Reading a minibinder's interface with a plasmid stabilization protein

The starting design is a 92-residue minibinder, modelled with two helices and a loop lying against a plasmid stabilization protein from Gammaproteobacteria. All structures and binding effects here are computed estimates that only experiments could confirm.

Target sequence: MQIEWLGKALNNLEEEISYIANDDPETARVVLQRIHDSLVLLRDNPALGQPGRIHGTRELIVPNTRYLIPYRVKPQIQQIQILRLFHTSRKLPKRW

Starting binder: MSAKEKIKEALKKEEIKEFFKNDPAPQWLISLIRSVNRSKDPKRKKKRREFLISLVKDYIEKYIKNIKPKSEYGEEVIKFLKALLEYLSEEQ

Folding the sequences together gives this model.
């Protein structure tokens, strides 16, 4: 199934990786690798995440990080839509 | 041909469309590369470019290790990734 990064999710990624990389590029590389590896697993197993707090979504916890990936499975078009990338301390919005 | 033109031509190829479809990396790689141009601080811009150069090099190395045996698909993907690296290396 195809991973599709929605625009807000890409913006989240840019902001988080840029923030870390300004002072600690090695940690930024590690975090990005963990996010990427999690998405590779998700591509092969769309049910990998848990049922999300927002109806119709699921949430993937990125191991050994503080990041959460809300996503939605669209089987009719063979897509997994990456909705956001959140630090786990953030309050989730009512909608993605 | 410039790096930017090599990237544009590669994006027209079916192998590269398949790469974007099957691998999560090209979408976020391009997103991060574009974000370098939005930095207004020359020192941060240089740091971000250097960081991305190292990321793309690492990704190419891992990709080559994982695509055996050789194929036309893998060769086109490697060419695309090298064009990204060339683009980053020319932005000074």
């Amino acid at each position: 199934m195809q991973i599709e990064w929605l625009g807000k999710a890409l913006n989240n990624l840019e902001e988080e990786i840029s923030y870390i990389a300004n002072d600690d590029p090695e940690t930024a590389r590690v975090v990005l690798q963990r996010i990427h590896d999690s998405l590779v697993l998700l591509r092969d197993n769309p049910a990998l995440g848990q049922p999300g707090r927002i109806h119709g979504t699921r949430e993937l916890i990125v191991p050994n990080t503080r990041y959460l990936i809300p996503y939605r499975v669209k089987p009719q078009i063979q897509q997994i839509q990456i909705l956001r990338l959140f630090h786990t301390s953030r309050k989730l919005p009512k909608r993605w | 041909m410039s790096a930017k033109e090599k990237i544009k031509e590669a994006l027209k190829k079916e192998e590269i469309k398949e790469f974007f479809k099957n691998d999560p990396a090209p979408q976020w790689l391009i997103s991060l590369i574009r974000s370098v141009n939005r930095s207004k601080d020359p020192k941060r811009k240089k740091k971000r470019r250097e960081f991305l150069i190292s990321l793309v090099k690492d990704y190419i190395e891992k990709y080559i290790k994982n695509i055996k045996p050789k194929s036309e698909y893998g060769e086109e993907v490697i060419k695309f990734l090298k064009a990204l690296l060339e683009y980053l290396s020319e932005e000074q």

Binder Pro24, in the loop, rests against target Ile3, His36, Leu39 and Val40. On the binder's third helix, Trp28 touches target Trp5, Leu13, Leu32 and His36, while Ser31 and Arg38 make polar contacts with target Glu14. On its fourth, Phe51 covers target Ile17, Ala21, Pro25, Ala28 and Arg29, and Leu55 meets target Leu32.

Every substitution is in the binder, and target residues are always labelled as such. Each mutant is built from and compared with the incumbent, the best design so far.

Is p.Phe51Ala/p.Tyr59Lys/p.Lys62Glu predicted to outperform the incumbent?

Result: No, performance is on par. Of the patch that Phe51 covers, alanine reaches only target Ala21. Lys59 takes over from Lys62 in hydrogen bonding to target Gln33, which may offset some of the loss.

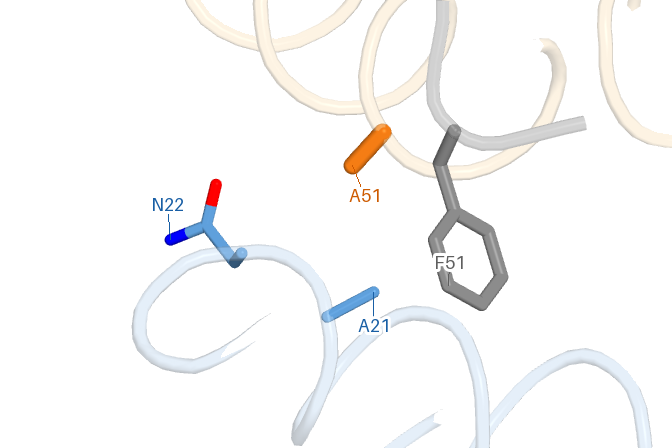
p.Phe51Ala near target Ala21 and Asn22, with the old binder overlaid on the new pose, the old side chain gray, the new orange and target residues blue. These views use one predicted model apiece and draw its polar contacts as dashes; the discussion ignores those that don't recur across predictions.

Would you rate p.Ser54Phe positive, negative or null for affinity?

Result: Strongly negative, by prediction. Ser54's hydrogen bond to target Arg29 gives way to a ring pressed against much of the patch Phe51 occupies. The pose shifts, and Pro24 and Trp28 lose contacts with target His36. Crowding is a plausible cause.

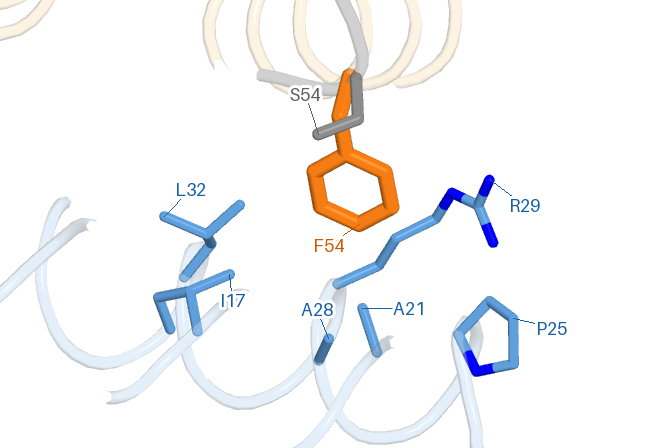
p.Ser54Phe near target Ile17, Ala21, Ala28, Arg29 and Leu32, with the old binder overlaid on the new pose.

What is the expected binding outcome of p.Pro24Ile/p.Ser31Ala/p.Arg44His?

Result: Probably unchanged binding. Isoleucine, also nonpolar, keeps proline's contacts. Ala31 cannot hydrogen bond to target Glu14, but Ser35 now does, and His44 settles against target Asn22.

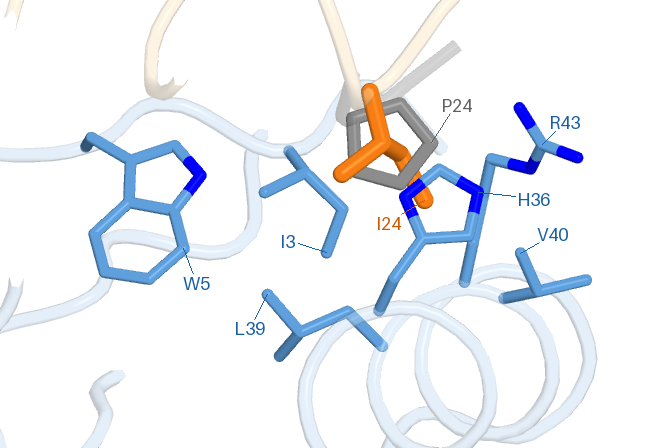
p.Pro24Ile with target Ile3, His36, Leu39 and Val40.

Where does p.Ala25Asn/p.Arg38Tyr/p.Lys47His land relative to the incumbent?

Result: Far below it in the prediction, with no reliable pose. In the incumbent, Ala25 grazes target His36, Arg38 forms a salt bridge with target Glu14, and Lys47 hydrogen bonds to the backbone of target Asn22. Any of the three changes could be responsible.

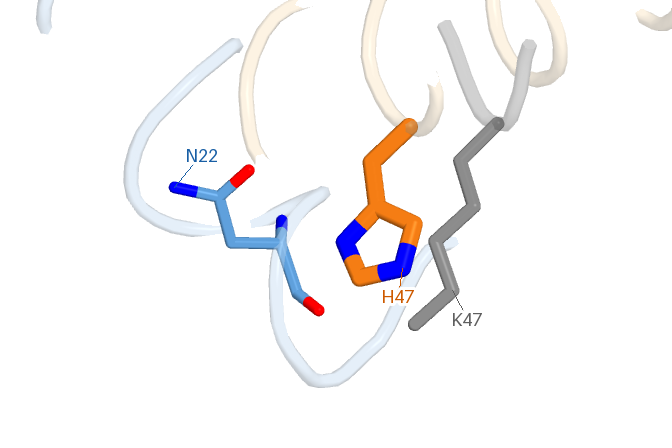
p.Lys47His beside target Asn22.

Any binding penalty from p.Asn22Trp/p.Trp28Val/p.Ser31Met?

Result: Yes, a large predicted penalty. Trp22 keeps the backbone hydrogen bond to target Arg43, but Met31 loses target Glu14, and Val28 falls short of target Leu32 and His36. Removing the large ring at 28 is a likely contributor, though it is not isolated here.

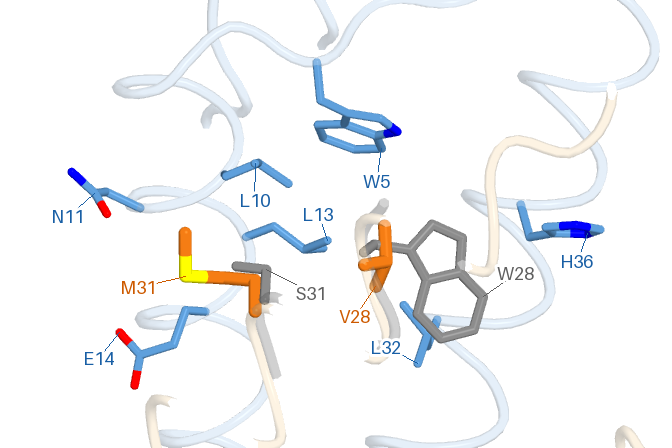
p.Trp28Val and p.Ser31Met with target Trp5, Leu10, Leu13, Glu14, Leu32 and His36.

Is p.Leu55Lys predicted to outperform the incumbent?

Result: No, it underperforms badly and finds no dependable pose. Leu55 makes a hydrophobic contact with target Leu32. Lysine probably brings charge into a nonpolar spot, close to the like charge of target Arg29.

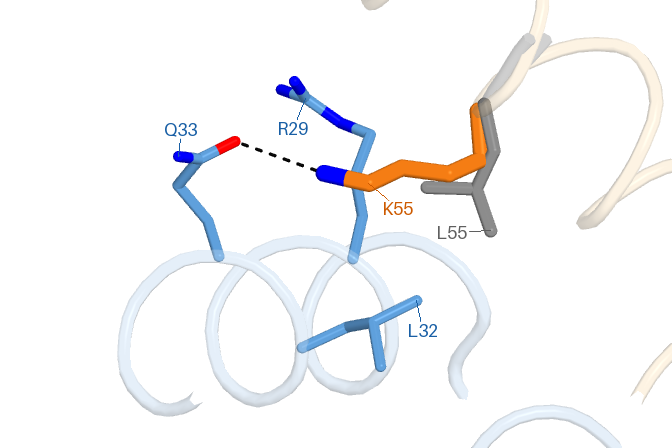
p.Leu55Lys near target Arg29, Leu32 and Gln33.

Would you rate p.Pro24Gly positive, negative or null for affinity?

Result: Strongly negative, as modelled. Glycine keeps none of proline's contacts, and Gln27 loses its hydrogen bond to the backbone of target Ile3. Since isoleucine is tolerated here, missing nonpolar bulk is a likely explanation, perhaps compounded by a floppier loop.

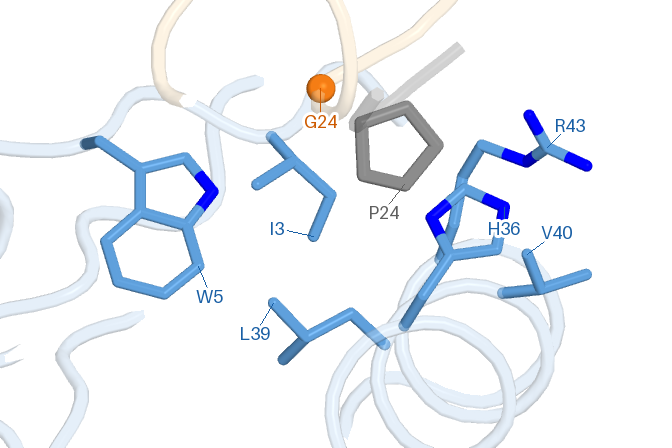
p.Pro24Gly with target Ile3, His36, Leu39 and Val40.

What is the expected binding outcome of p.Lys21Leu/p.Asp23Val/p.Arg48Pro?

Result: Probably much diminished binding, with no trustworthy placement. In the incumbent, Lys21 touches target Gln2, Asp23 brushes target His36 and Arg43, and Arg48 hydrogen bonds to target Ser18. Proline could disrupt the fourth helix, but the other substitutions cannot be cleared.

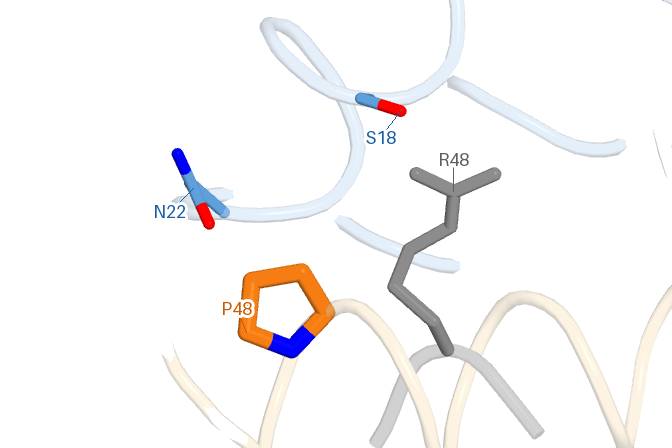
p.Arg48Pro near target Ser18 and Asn22.

Where does p.Ser35Gln/p.Arg48Lys/p.Ser54Asp land relative to the incumbent?

Result: On par, by prediction. Lys48 nearly leaves target Ser18, while the longer Gln35 hydrogen bonds to it and to the backbone of target Glu14. Asp54 turns the hydrogen bond with target Arg29 into a salt bridge. These polar exchanges bring no net gain.

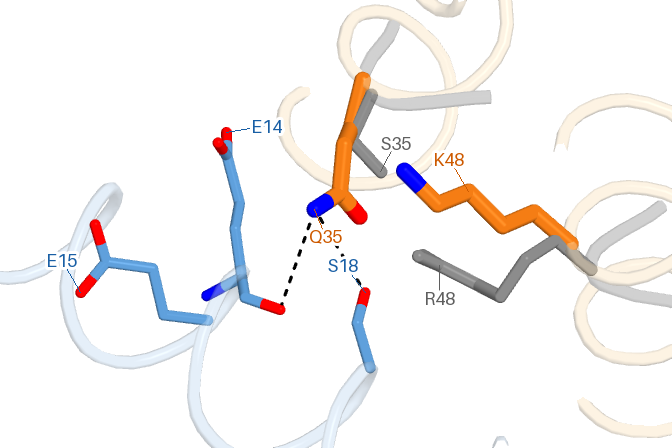
p.Ser35Gln and p.Arg48Lys with target Glu14, Glu15 and Ser18.

Any binding penalty from p.Pro24Ser/p.Arg48Lys/p.Phe51Ala?

Result: Yes, a predicted penalty. Ser24 retains only target Ile3, Ala51 only target Ala21, and Lys48 touches target Ser18 without a hydrogen bond. The latter two substitutions have each appeared in neutral mutants, so suspicion falls on the small, polar serine, although the combination may matter.

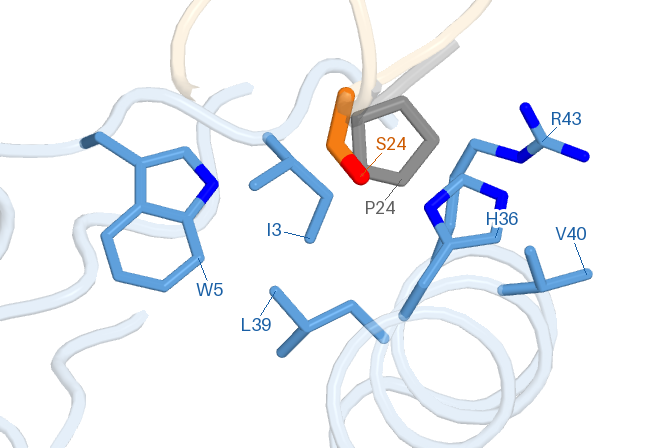
p.Pro24Ser with target Ile3, His36, Leu39 and Val40.

Is p.Ser31Asp/p.Leu32Lys/p.Ser35Tyr predicted to outperform the incumbent?

Result: No, it does far worse, and its pose is uncertain. All three original residues touch target Glu14. Aspartate could repel that carboxylate, lysine removes a hydrophobic side chain, and tyrosine adds bulk, but their effects cannot be separated.

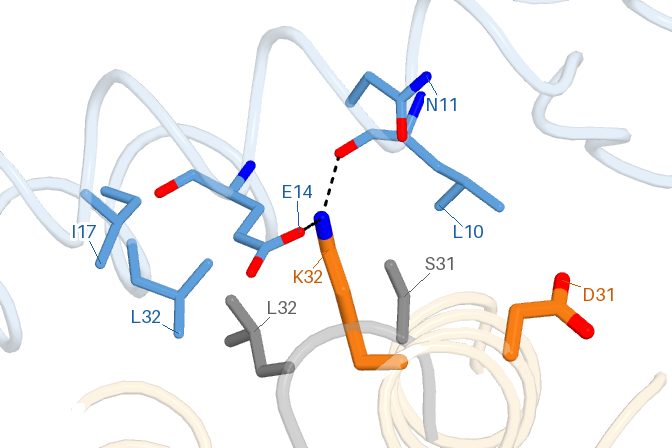
p.Ser31Asp and p.Leu32Lys near target Leu10, Glu14, Ile17 and Leu32.

Would you rate p.Trp28Tyr positive, negative or null for affinity?

Result: Positive, by prediction, and this mutant becomes the incumbent. Tyrosine keeps tryptophan's contacts with target Trp5, Leu13, Leu32 and His36, including the hydrogen bond to the histidine. Pro24 gains a backbone hydrogen bond to target Trp5, while Arg48 loses its bond to target Ser18. The smaller ring may let the loop seat better, though the contacts do not clearly explain the gain.

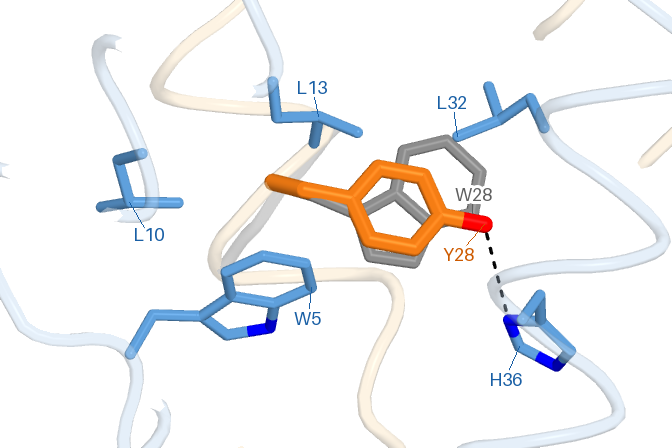
p.Trp28Tyr among target Trp5, Leu10, Leu13, Leu32 and His36.

What is the expected binding outcome of p.Ala25Asn?

Result: Probably much diminished binding. Where alanine hardly meets target His36, asparagine presses against it and hydrogen bonds to it. Tyr28 loses its hold on that histidine, and Pro24 loses its bond to target Trp5. The new contact seems to displace better ones, and this substitution could also account for the poor showing of the earlier mutant containing it.

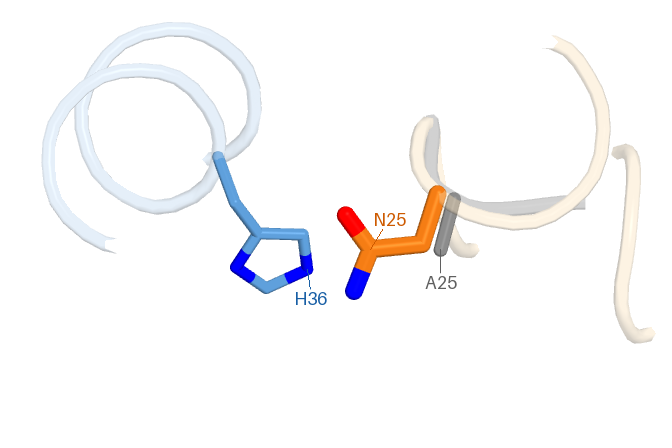
p.Ala25Asn beside target His36.

Where does p.Ser31Phe/p.Phe51Met/p.Lys62Glu land relative to the incumbent?

Result: On par in the model. Phe31 trades a hydrogen bond to target Glu14 for packing that extends to target Asn11. Met51 touches only target Pro25, Glu62 lets go of target Gln33, and Arg38's salt bridge disappears. Either these contacts matter little or the added packing compensates.

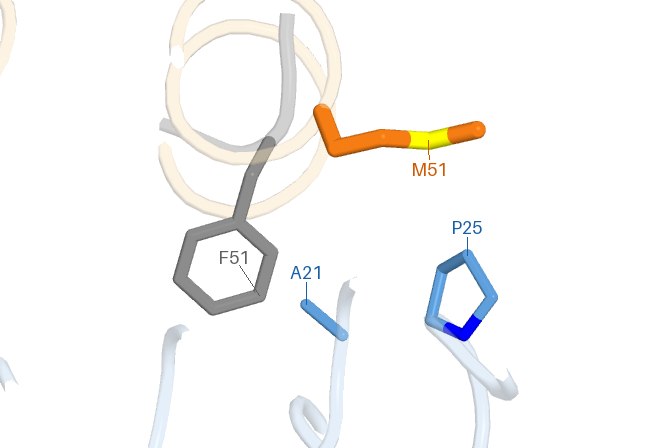
p.Phe51Met near target Ala21 and Pro25, with the old binder overlaid on the new pose.

Any binding penalty from p.Ser54Gly?

Result: None is predicted, and no bonus either. Glycine gives up the hydrogen bond to target Arg29, so that bond appears dispensable. This fits the idea that phenylalanine's trouble here is its bulk.

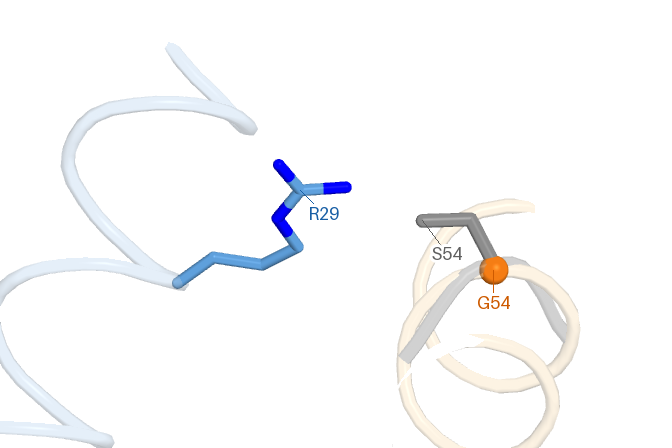
p.Ser54Gly beside target Arg29.

Is p.Phe20Leu/p.Ala25Lys/p.Phe51Tyr predicted to outperform the incumbent?

Result: No, it falls far behind, without a credible pose. Phe20 has no consistent target contact, so leucine might instead affect the binder's fold. Tyr51 adds a hydroxyl at a largely nonpolar patch. Lys25 is a suspect because asparagine is already costly there, but nothing isolates it.

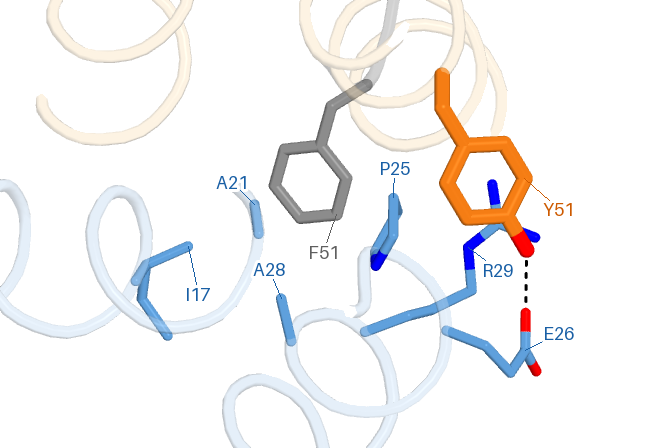
p.Phe51Tyr near target Ile17, Ala21, Pro25, Ala28 and Arg29.

Would you rate p.Arg44His/p.Phe51Met/p.Leu55Val positive, negative or null for affinity?

Result: Positive, as computed, making this the new incumbent. His44 rests on target Asn22, which arginine only skims. Met51 covers phenylalanine's whole patch, and Val55 touches target Arg29 as well as target Leu32. Lys47 gains packing against target Asn22 and Pro25, while Ser31 and Leu32 stop packing against target Glu14. The fourth helix may fit more snugly. His44 and Met51 have each appeared in neutral mutants, but that does not establish Val55 as the cause.

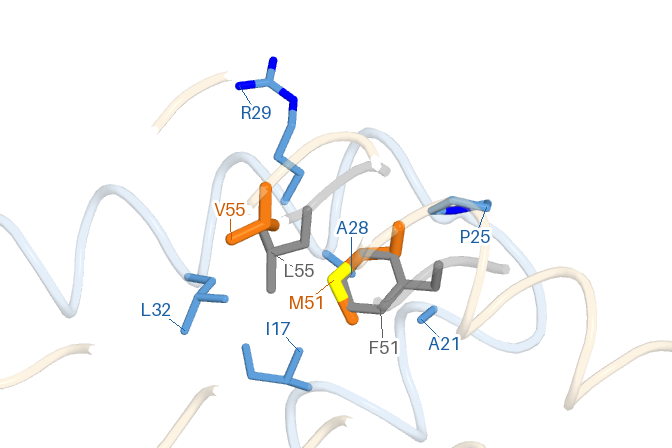
p.Phe51Met and p.Leu55Val with target Ile17, Ala21, Pro25, Ala28, Arg29 and Leu32.

The best design overall carries p.Trp28Tyr/p.Arg44His/p.Phe51Met/p.Leu55Val. It is predicted to bind better than the start, with a confidently modelled interface.

Final binder: MSAKEKIKEALKKEEIKEFFKNDPAPQYLISLIRSVNRSKDPKHKKKRREMLISVVKDYIEKYIKNIKPKSEYGEEVIKFLKALLEYLSEEQ

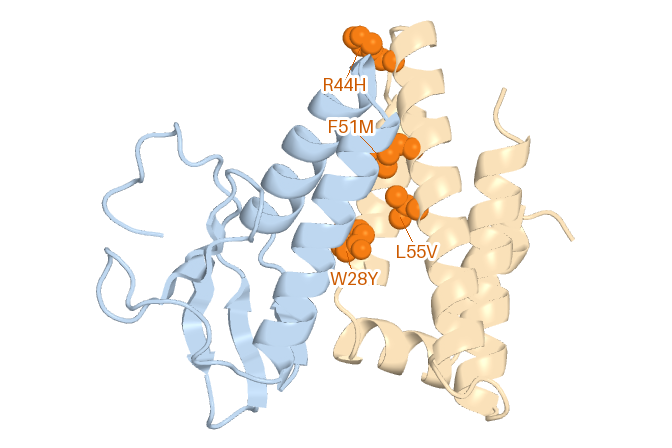
The final complex, with the target pale blue, the binder pale orange and side chains that differ from the start as orange spheres.

For this target, the predictions favor nonpolar packing at binder positions 24, 28 and 55. Position 24 suits proline or isoleucine against target His36, Leu39 and Val40. Position 28 suits an aromatic ring that reaches target Trp5, Leu13 and Leu32 and hydrogen bonds to target His36, with tyrosine ahead of tryptophan. Position 55 suits leucine or valine against target Leu32. Position 51 is more forgiving, with phenylalanine or methionine able to cover the patch around target Ala21. Polar contacts from positions 31, 48, 54 and 62 appear negotiable.

The predictions also favor keeping alanine at 25, and avoiding glycine and probably serine at 24, a bulky ring at 54 and lysine at 55. An added contact is worth little if it disturbs the fit of the loop and the ring at 28 around target His36.